# A minibinder interface with an AraC family regulator

The target was an AraC family transcriptional regulator from Burkholderiaceae: MARAFLTHQQIFDQSVEHLLSQGGASLLPRGGGAYRGRCGGCPVGALVRPNDYRTSMEGVPVRFVIAEAVRIPGYMDAGVAALKRALLRARINIYSRETIELLSCLQNVHDVFGIWEWNDRLRSIARQFGLSTHSLMRAA

The starting design was a 63-residue minibinder: MEEEFKKLVKEIIKKIKKSGFDPQKFKKLFNMIFGIQYHVDNGKPIDEVVFRKIKKEAKKVFS

The site combined the target's loops around Arg30, Pro61 and Tyr75 with a helical surface bearing acidic Glu98, Glu101 and Asp111 and hydrophobic Val112 and Phe113. The binder faced it mainly with its second helix. All structures and binding effects here were computed, not measured. Each step introduced mutations into the reference, the best binder so far.

## Helix 2 and its flanking loops

Step 1 put glutamate in place of Phe21, leucine in place of both Lys27 and Phe34, and valine in place of Tyr38, a change predicted to reduce affinity. It removed aromatic rings along the interface and Lys27's salt bridge to the target's Asp111. The variant could not be placed reliably, so its new contacts were unknown.

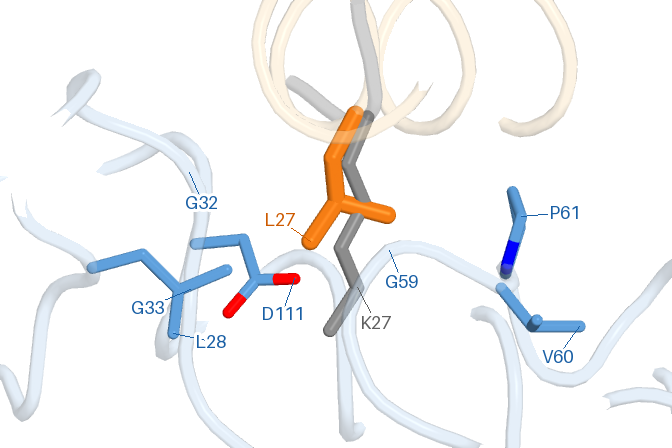
Leucine (orange) in place of Lys27 (gray), with target residues including Pro61 and Asp111 in blue. Throughout, dashed lines are the polar contacts of just the one model drawn; a bond that most other predictions lack is treated as absent in the text.

With asparagine in place of Asp22 and alanine in place of Val50, the modelled complex in step 2 appeared less stable than the reference. No dependable pose emerged, but asparagine lacks the charge that paired with the target's Arg30, and alanine offers less surface to its Phe113.

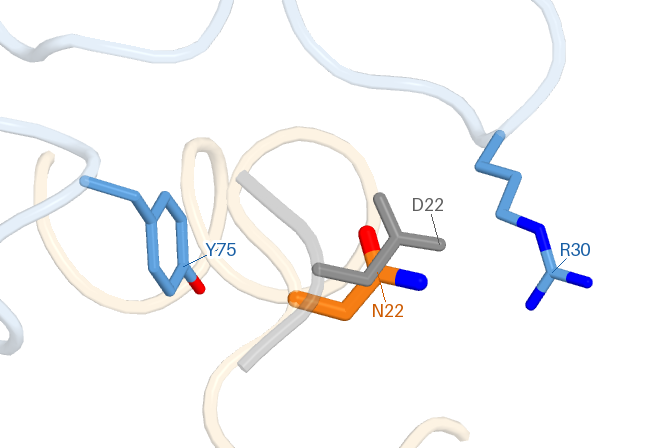
Asparagine in place of Asp22, near the target's Arg30 and Tyr75.

For step 3, glutamine in place of Asp22 and isoleucine in place of Phe30, predicted binding was lower. Losing the salt bridge to the target's Arg30 or the ring against its Ile72 could explain this, though the new geometry was uncertain.

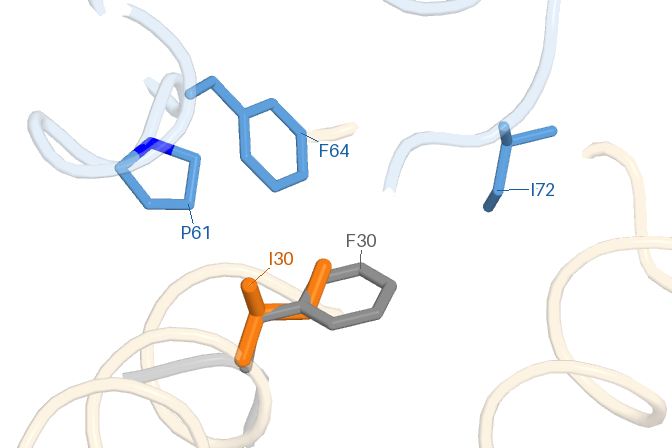
Isoleucine in place of Phe30, near the target's Pro61, Phe64 and Ile72.

Step 4 put asparagine in place of Pro23 and leucine in place of Met32, and computed affinity decreased. The original residues had rested against the target's Gly59 and Val112, respectively. Proline's rigidity may have steadied the start of helix 2, but there was no trustworthy structure to check.

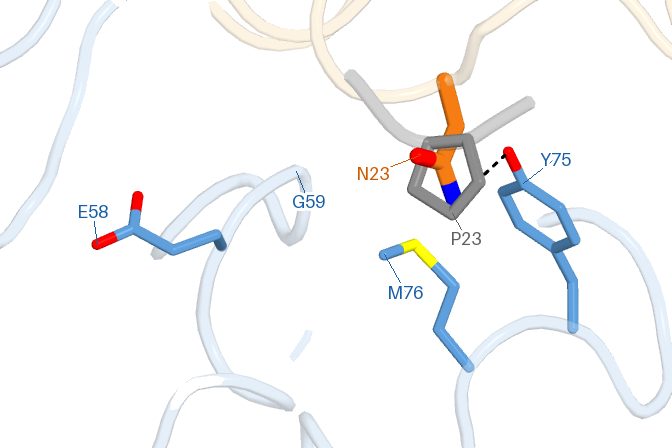
Asparagine in place of Pro23, near the target's Gly59, Tyr75 and Met76.

In step 5, threonine in place of both Pro23 and Lys27 was predicted to make the design bind worse. Both originals had touched the target's Gly59. The new arrangement was unresolved, but short, neutral threonine cannot reproduce lysine's salt bridge.

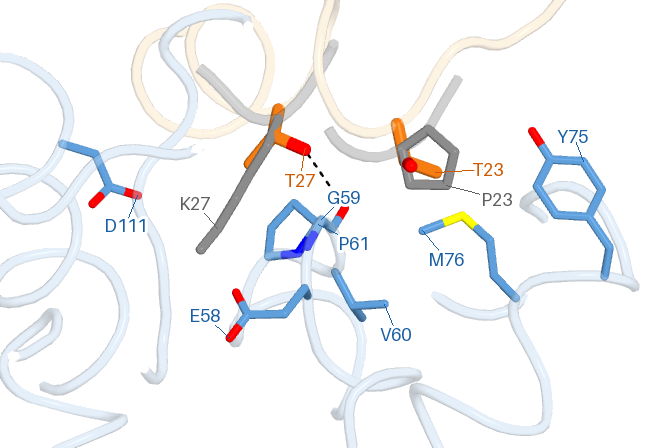
Threonines in place of Pro23 and Lys27, near the target's Gly59 and Asp111.

Histidine in place of Lys27 and threonine in place of Lys44, in step 6, made an affinity-reducing pair in the prediction. No clear pose resulted. Lys44 had only grazed the target's Gln128, making the more engaged Lys27 the likelier loss.

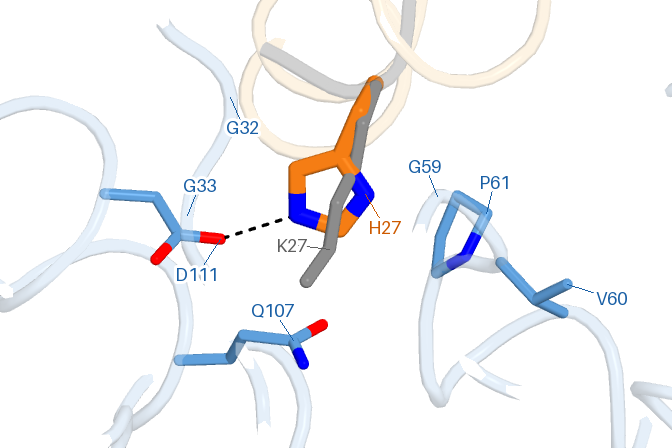
Histidine in place of Lys27, near the target's Gly33, Gly59 and Asp111.

Step 7 carried tryptophan in place of Gln24, isoleucine in place of Lys27, glutamine in place of Phe34 and tyrosine in place of Asp47, and the computed complex looked less stable than the reference. Its geometry was unreliable. The charges that had paired with the target's Asp111 and Arg121 were gone, but no single cause could be assigned, and the starting design remained the reference.

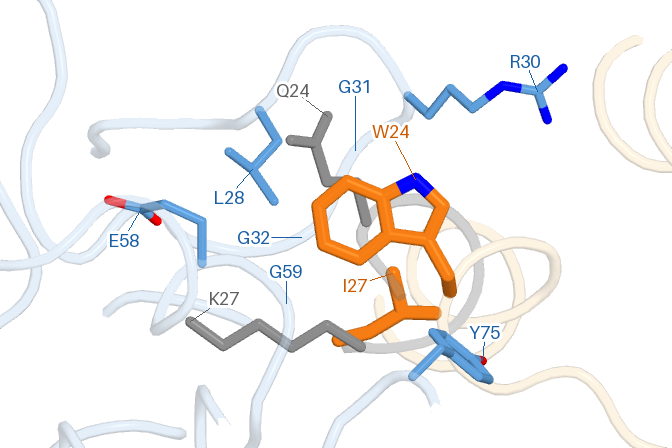
Isoleucine in place of Lys27 and tryptophan in place of Gln24, near the target's Leu28, Arg30 and Gly59.

## The target's helical surface and glycine-rich loop

For step 8, valine in place of Gly35 and lysine in place of Asn42, predicted binding was much higher. Glycine had scarcely reached the target's Asn108, whereas valine packed against it and Cys105. Lys42 formed a salt bridge with the target's Glu98, where asparagine had made no lasting contact, and the binder's Tyr38 also settled against Glu98. Filling a gap and complementing a charge may both have helped. This variant became the reference.

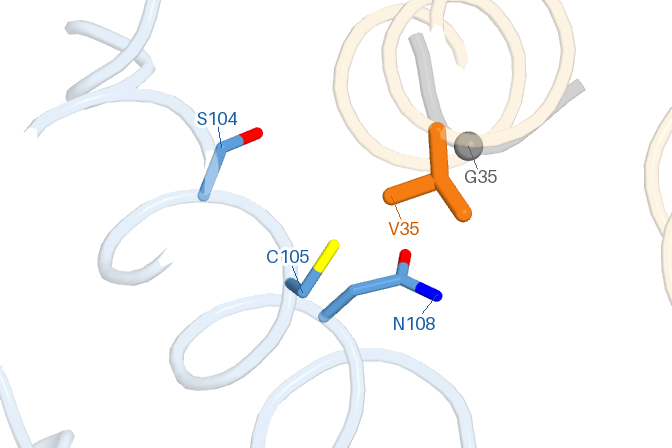
Valine in place of Gly35, near the target's Ser104, Cys105 and Asn108.

With isoleucine in place of both Lys27 and Val50 in step 9, expected affinity fell sharply. The binder had no convincing placement. Isoleucine's side chain could supply neither Lys27's salt bridge nor its hydrogen bond to the target's Gly33 backbone, a plausible cause.

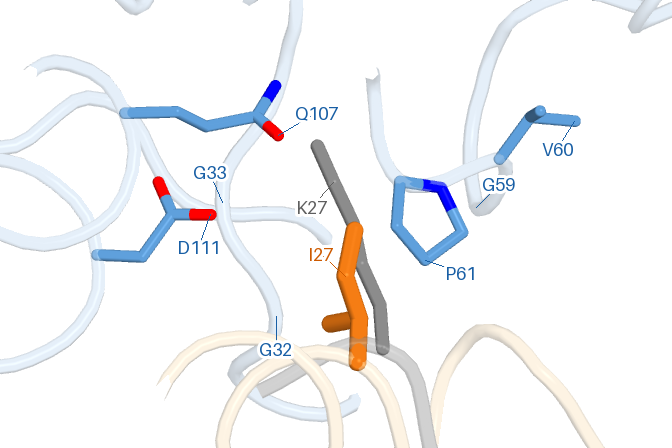
Isoleucine in place of Lys27, near the target's Gly33 and Asp111.

Step 10 put glutamate in place of Gln24, alanine in place of Met32 and serine in place of both Asn31 and Val50, and the design was predicted to bind far worse. The new contacts were undetermined. The smaller side chains may have given up a hydrogen bond to the target's Asp111 and coverage of its Val112 and Phe113.

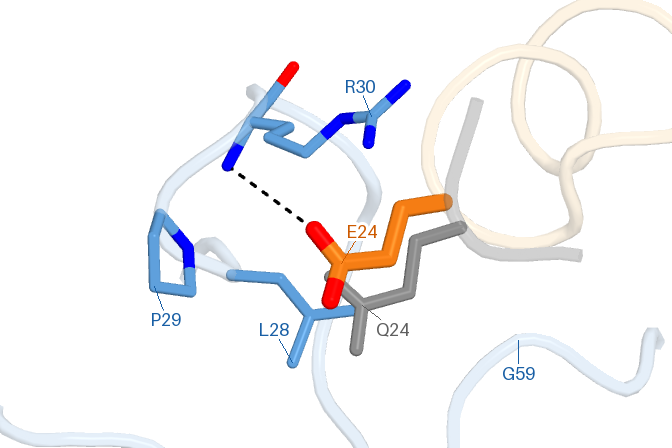
Glutamate in place of Gln24, near the target's Leu28 and Arg30.

Histidine in place of Lys27, alone in step 11, was computed to be an affinity-reducing mutation. Histidine still lay against the target's Gly59 and Pro61, but the backbone hydrogen bond moved from Gly33 to Gly59, and the Asp111 salt bridge became a hydrogen bond. This suggested that lysine's reach and full positive charge suited the position better.

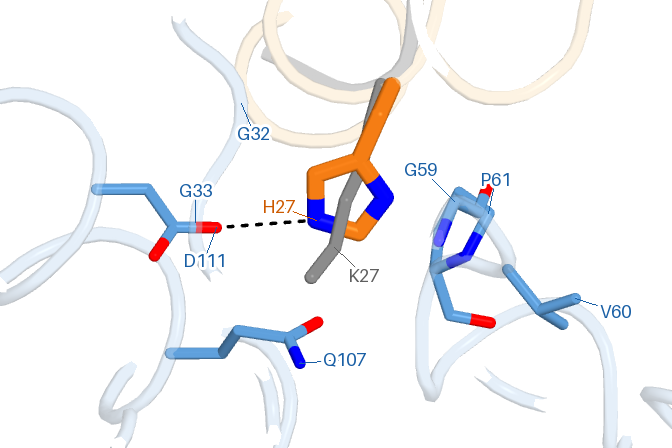
Histidine in place of Lys27, near the target's Gly59, Pro61 and Asp111.

Carrying glutamate in place of Asp22, Pro23 and Val50, plus leucine in place of Val49, the modelled complex in step 12 appeared far less stable than the reference. No reliable pose was found. Pro23 had nestled against the target's Gly59, Tyr75 and Met76, probably a poor setting for a charge, although its effect was not isolated.

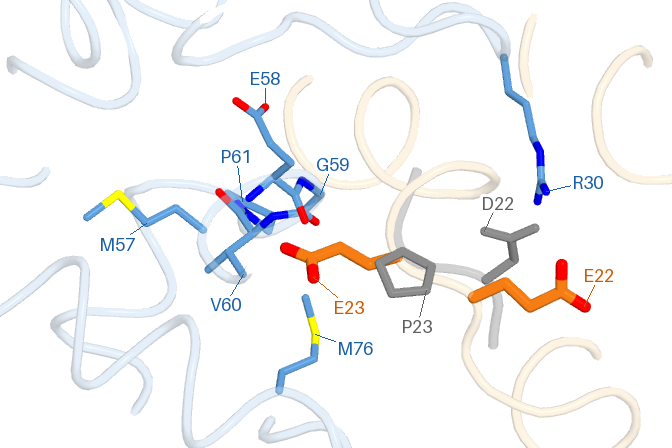
Glutamates in place of Asp22 and Pro23, overlaid on the reference pose near the target's Arg30, Gly59 and Met76.

For glutamate in place of Phe34, step 13, predicted binding was much lower. The ring had packed against the target's Pro61, Arg63 and Phe64. Although the variant's placement was uncertain, the result suggested that this patch favored nonpolar bulk over a counter-charge for the arginine.

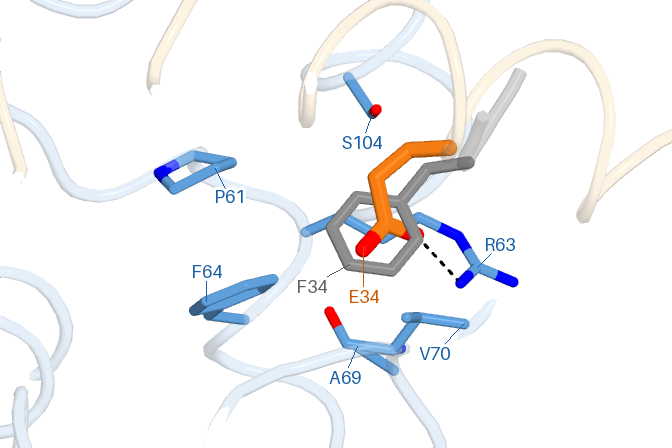
Glutamate in place of Phe34, near the target's Pro61, Arg63 and Phe64.

## Around the target's Phe113 and Glu98

With glutamine in place of Val50 in step 14, computed affinity increased. Both side chains lay against the target's Phe113, so the local contacts did not explain the gain. Elsewhere, the binder's Asn31 traded its hydrogen bond to the target's Asp111 for bonds to Asn108 and the Ser104 backbone, and the binder's Phe34 left the target's Pro61. Gln50 joined the reference.

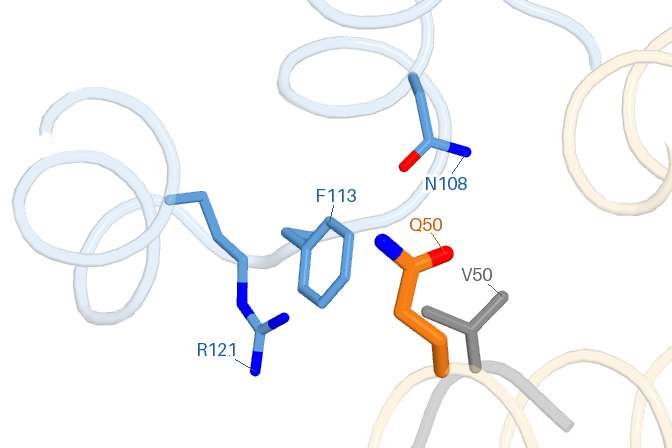
Glutamine in place of Val50, near the target's Asn108, Phe113 and Arg121.

Step 15 combined glutamate in place of Gln24, isoleucine in place of both Tyr38 and Lys44, and serine in place of Gln50, a change predicted to reduce affinity greatly. Tyr38 had hydrogen-bonded to the target's Glu98 and packed against it, Glu101, Gln128 and Phe129, whereas Ile38 reached only Glu101. Ile44 gained contact with the target's Gln128, but Ser50 merely brushed its Phe113.

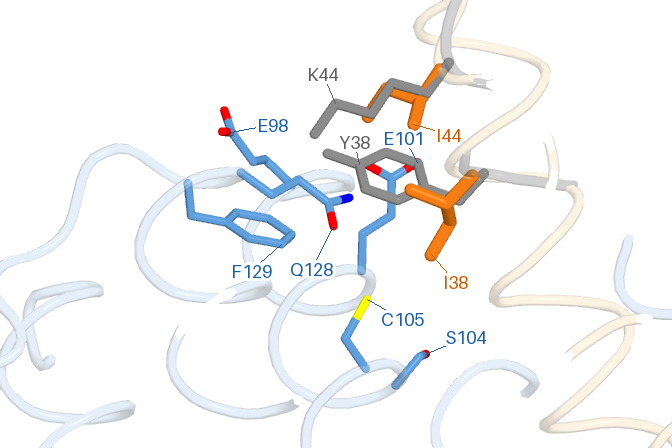
Isoleucines in place of Tyr38 and Lys44, near the target's Glu98, Glu101 and Gln128.

With glutamate in place of Tyr38 and serine in place of Lys44, the modelled complex in step 16 looked much less stable than the reference. The binder shifted, with Glu38 forming a salt bridge to the target's Arg63 and touching its Cys105, while Ser44 made no persistent contact. The new pairing apparently could not replace tyrosine's broad packing.

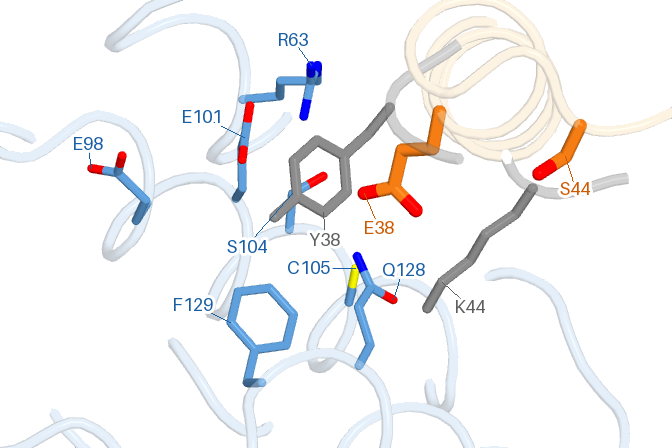
Glutamate in place of Tyr38 and serine in place of Lys44, near the target's Arg63, Cys105 and Gln128.

For isoleucine in place of Tyr38, alone in step 17, expected binding was far lower. Again it reached only the target's Glu101, and the binder's Asn31 and His39 lost hydrogen bonds across the interface. Hydrophobicity alone seemed a poor substitute for tyrosine's ring and hydroxyl.

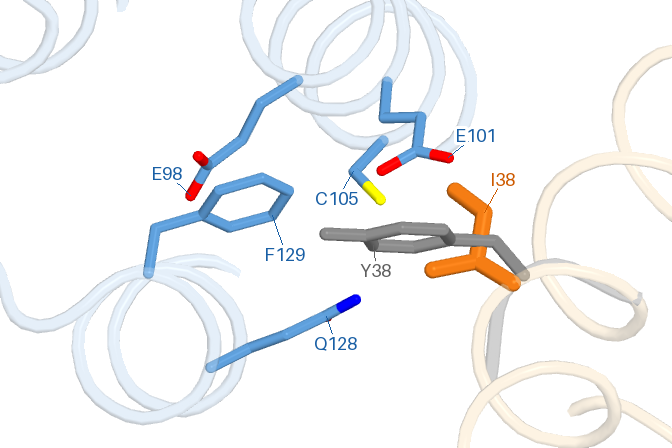
Isoleucine in place of Tyr38, near the target's Glu98, Glu101 and Phe129.

Step 18 put glutamine in place of both Met32 and His39, isoleucine in place of Tyr38 and leucine in place of Gln50, and the design was predicted to bind much worse. Gln32 and Leu50 kept their packing partners, but Gln39 lost histidine's hydrogen bond to the target's Gln128, and the binder's Lys42 lost its salt bridge. Given step 17, Ile38 could account for much of the decline.

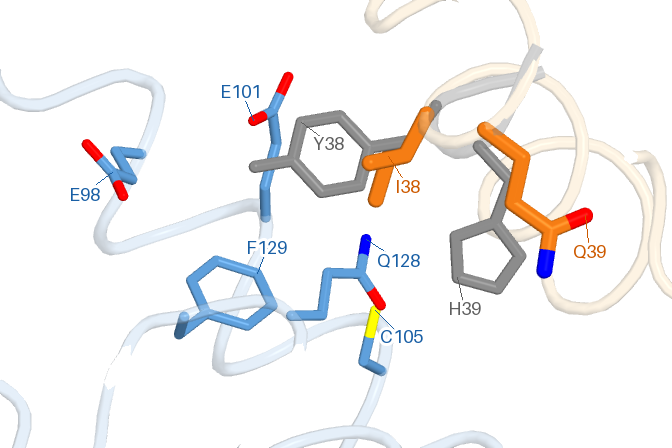
Isoleucine in place of Tyr38 and glutamine in place of His39, near the target's Glu101 and Gln128.

## The target's Ile72 and Tyr75 loop

Step 19 put phenylalanine in place of Ile16, glutamate in place of Lys17, glutamine in place of Phe21 and isoleucine in place of Met32, a change predicted to enhance affinity. Phe16 packed against the target's Ile72 and Tyr75, where isoleucine had made no sustained contact. Gln21 kept the backbone hydrogen bond to Tyr75 but gave up packing against the target's Phe64, Pro73 and Met76. Ile32 still met the target's Val112, and position 17 remained unengaged. The new ring may have driven the gain, but it was not tested alone. All four mutations were kept.

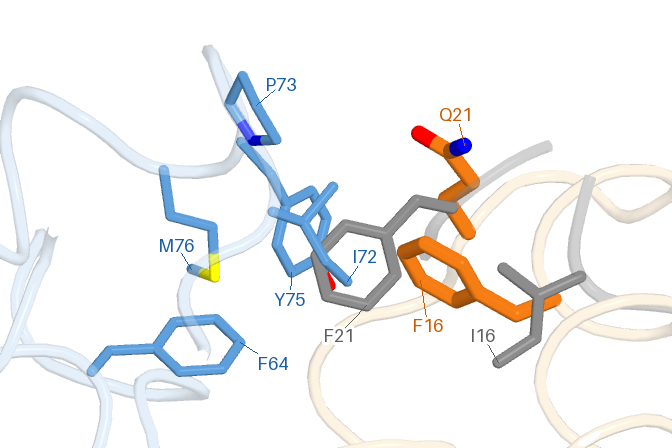
Glutamine in place of Phe21 and phenylalanine in place of Ile16, near the target's Ile72, Tyr75 and Met76.

## The whole interface

The best design combined steps 8, 14 and 19 and was predicted to bind far better than the start: MEEEFKKLVKEIIKKFEKSGQDPQKFKKLFNIIFVIQYHVDKGKPIDEVQFRKIKKEAKKVFS

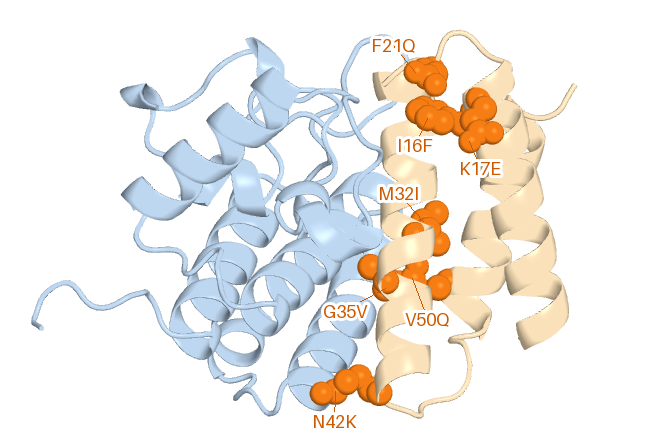
The final complex, with the target pale blue, the binder pale orange and side chains differing from the start as orange spheres.

The predictions favored a binder anchored by helix 2. Single mutations supported a long cation at position 27 for the target's Asp111, an aromatic ring at 34 for its Pro61 and Phe64 patch, and tyrosine at 38 for its Glu98 and Phe129. On helix 3, glutamine was preferred to valine at 50.

Grouped mutations gave less direct support for a compact hydrophobic residue at binder position 35, a cation at 42 and an aromatic at 16, and for retaining Asp22 and Pro23. The predictions argued against removing the charge at 27, putting an acid at 34 or 38, or exchanging Tyr38 for a shorter aliphatic side chain.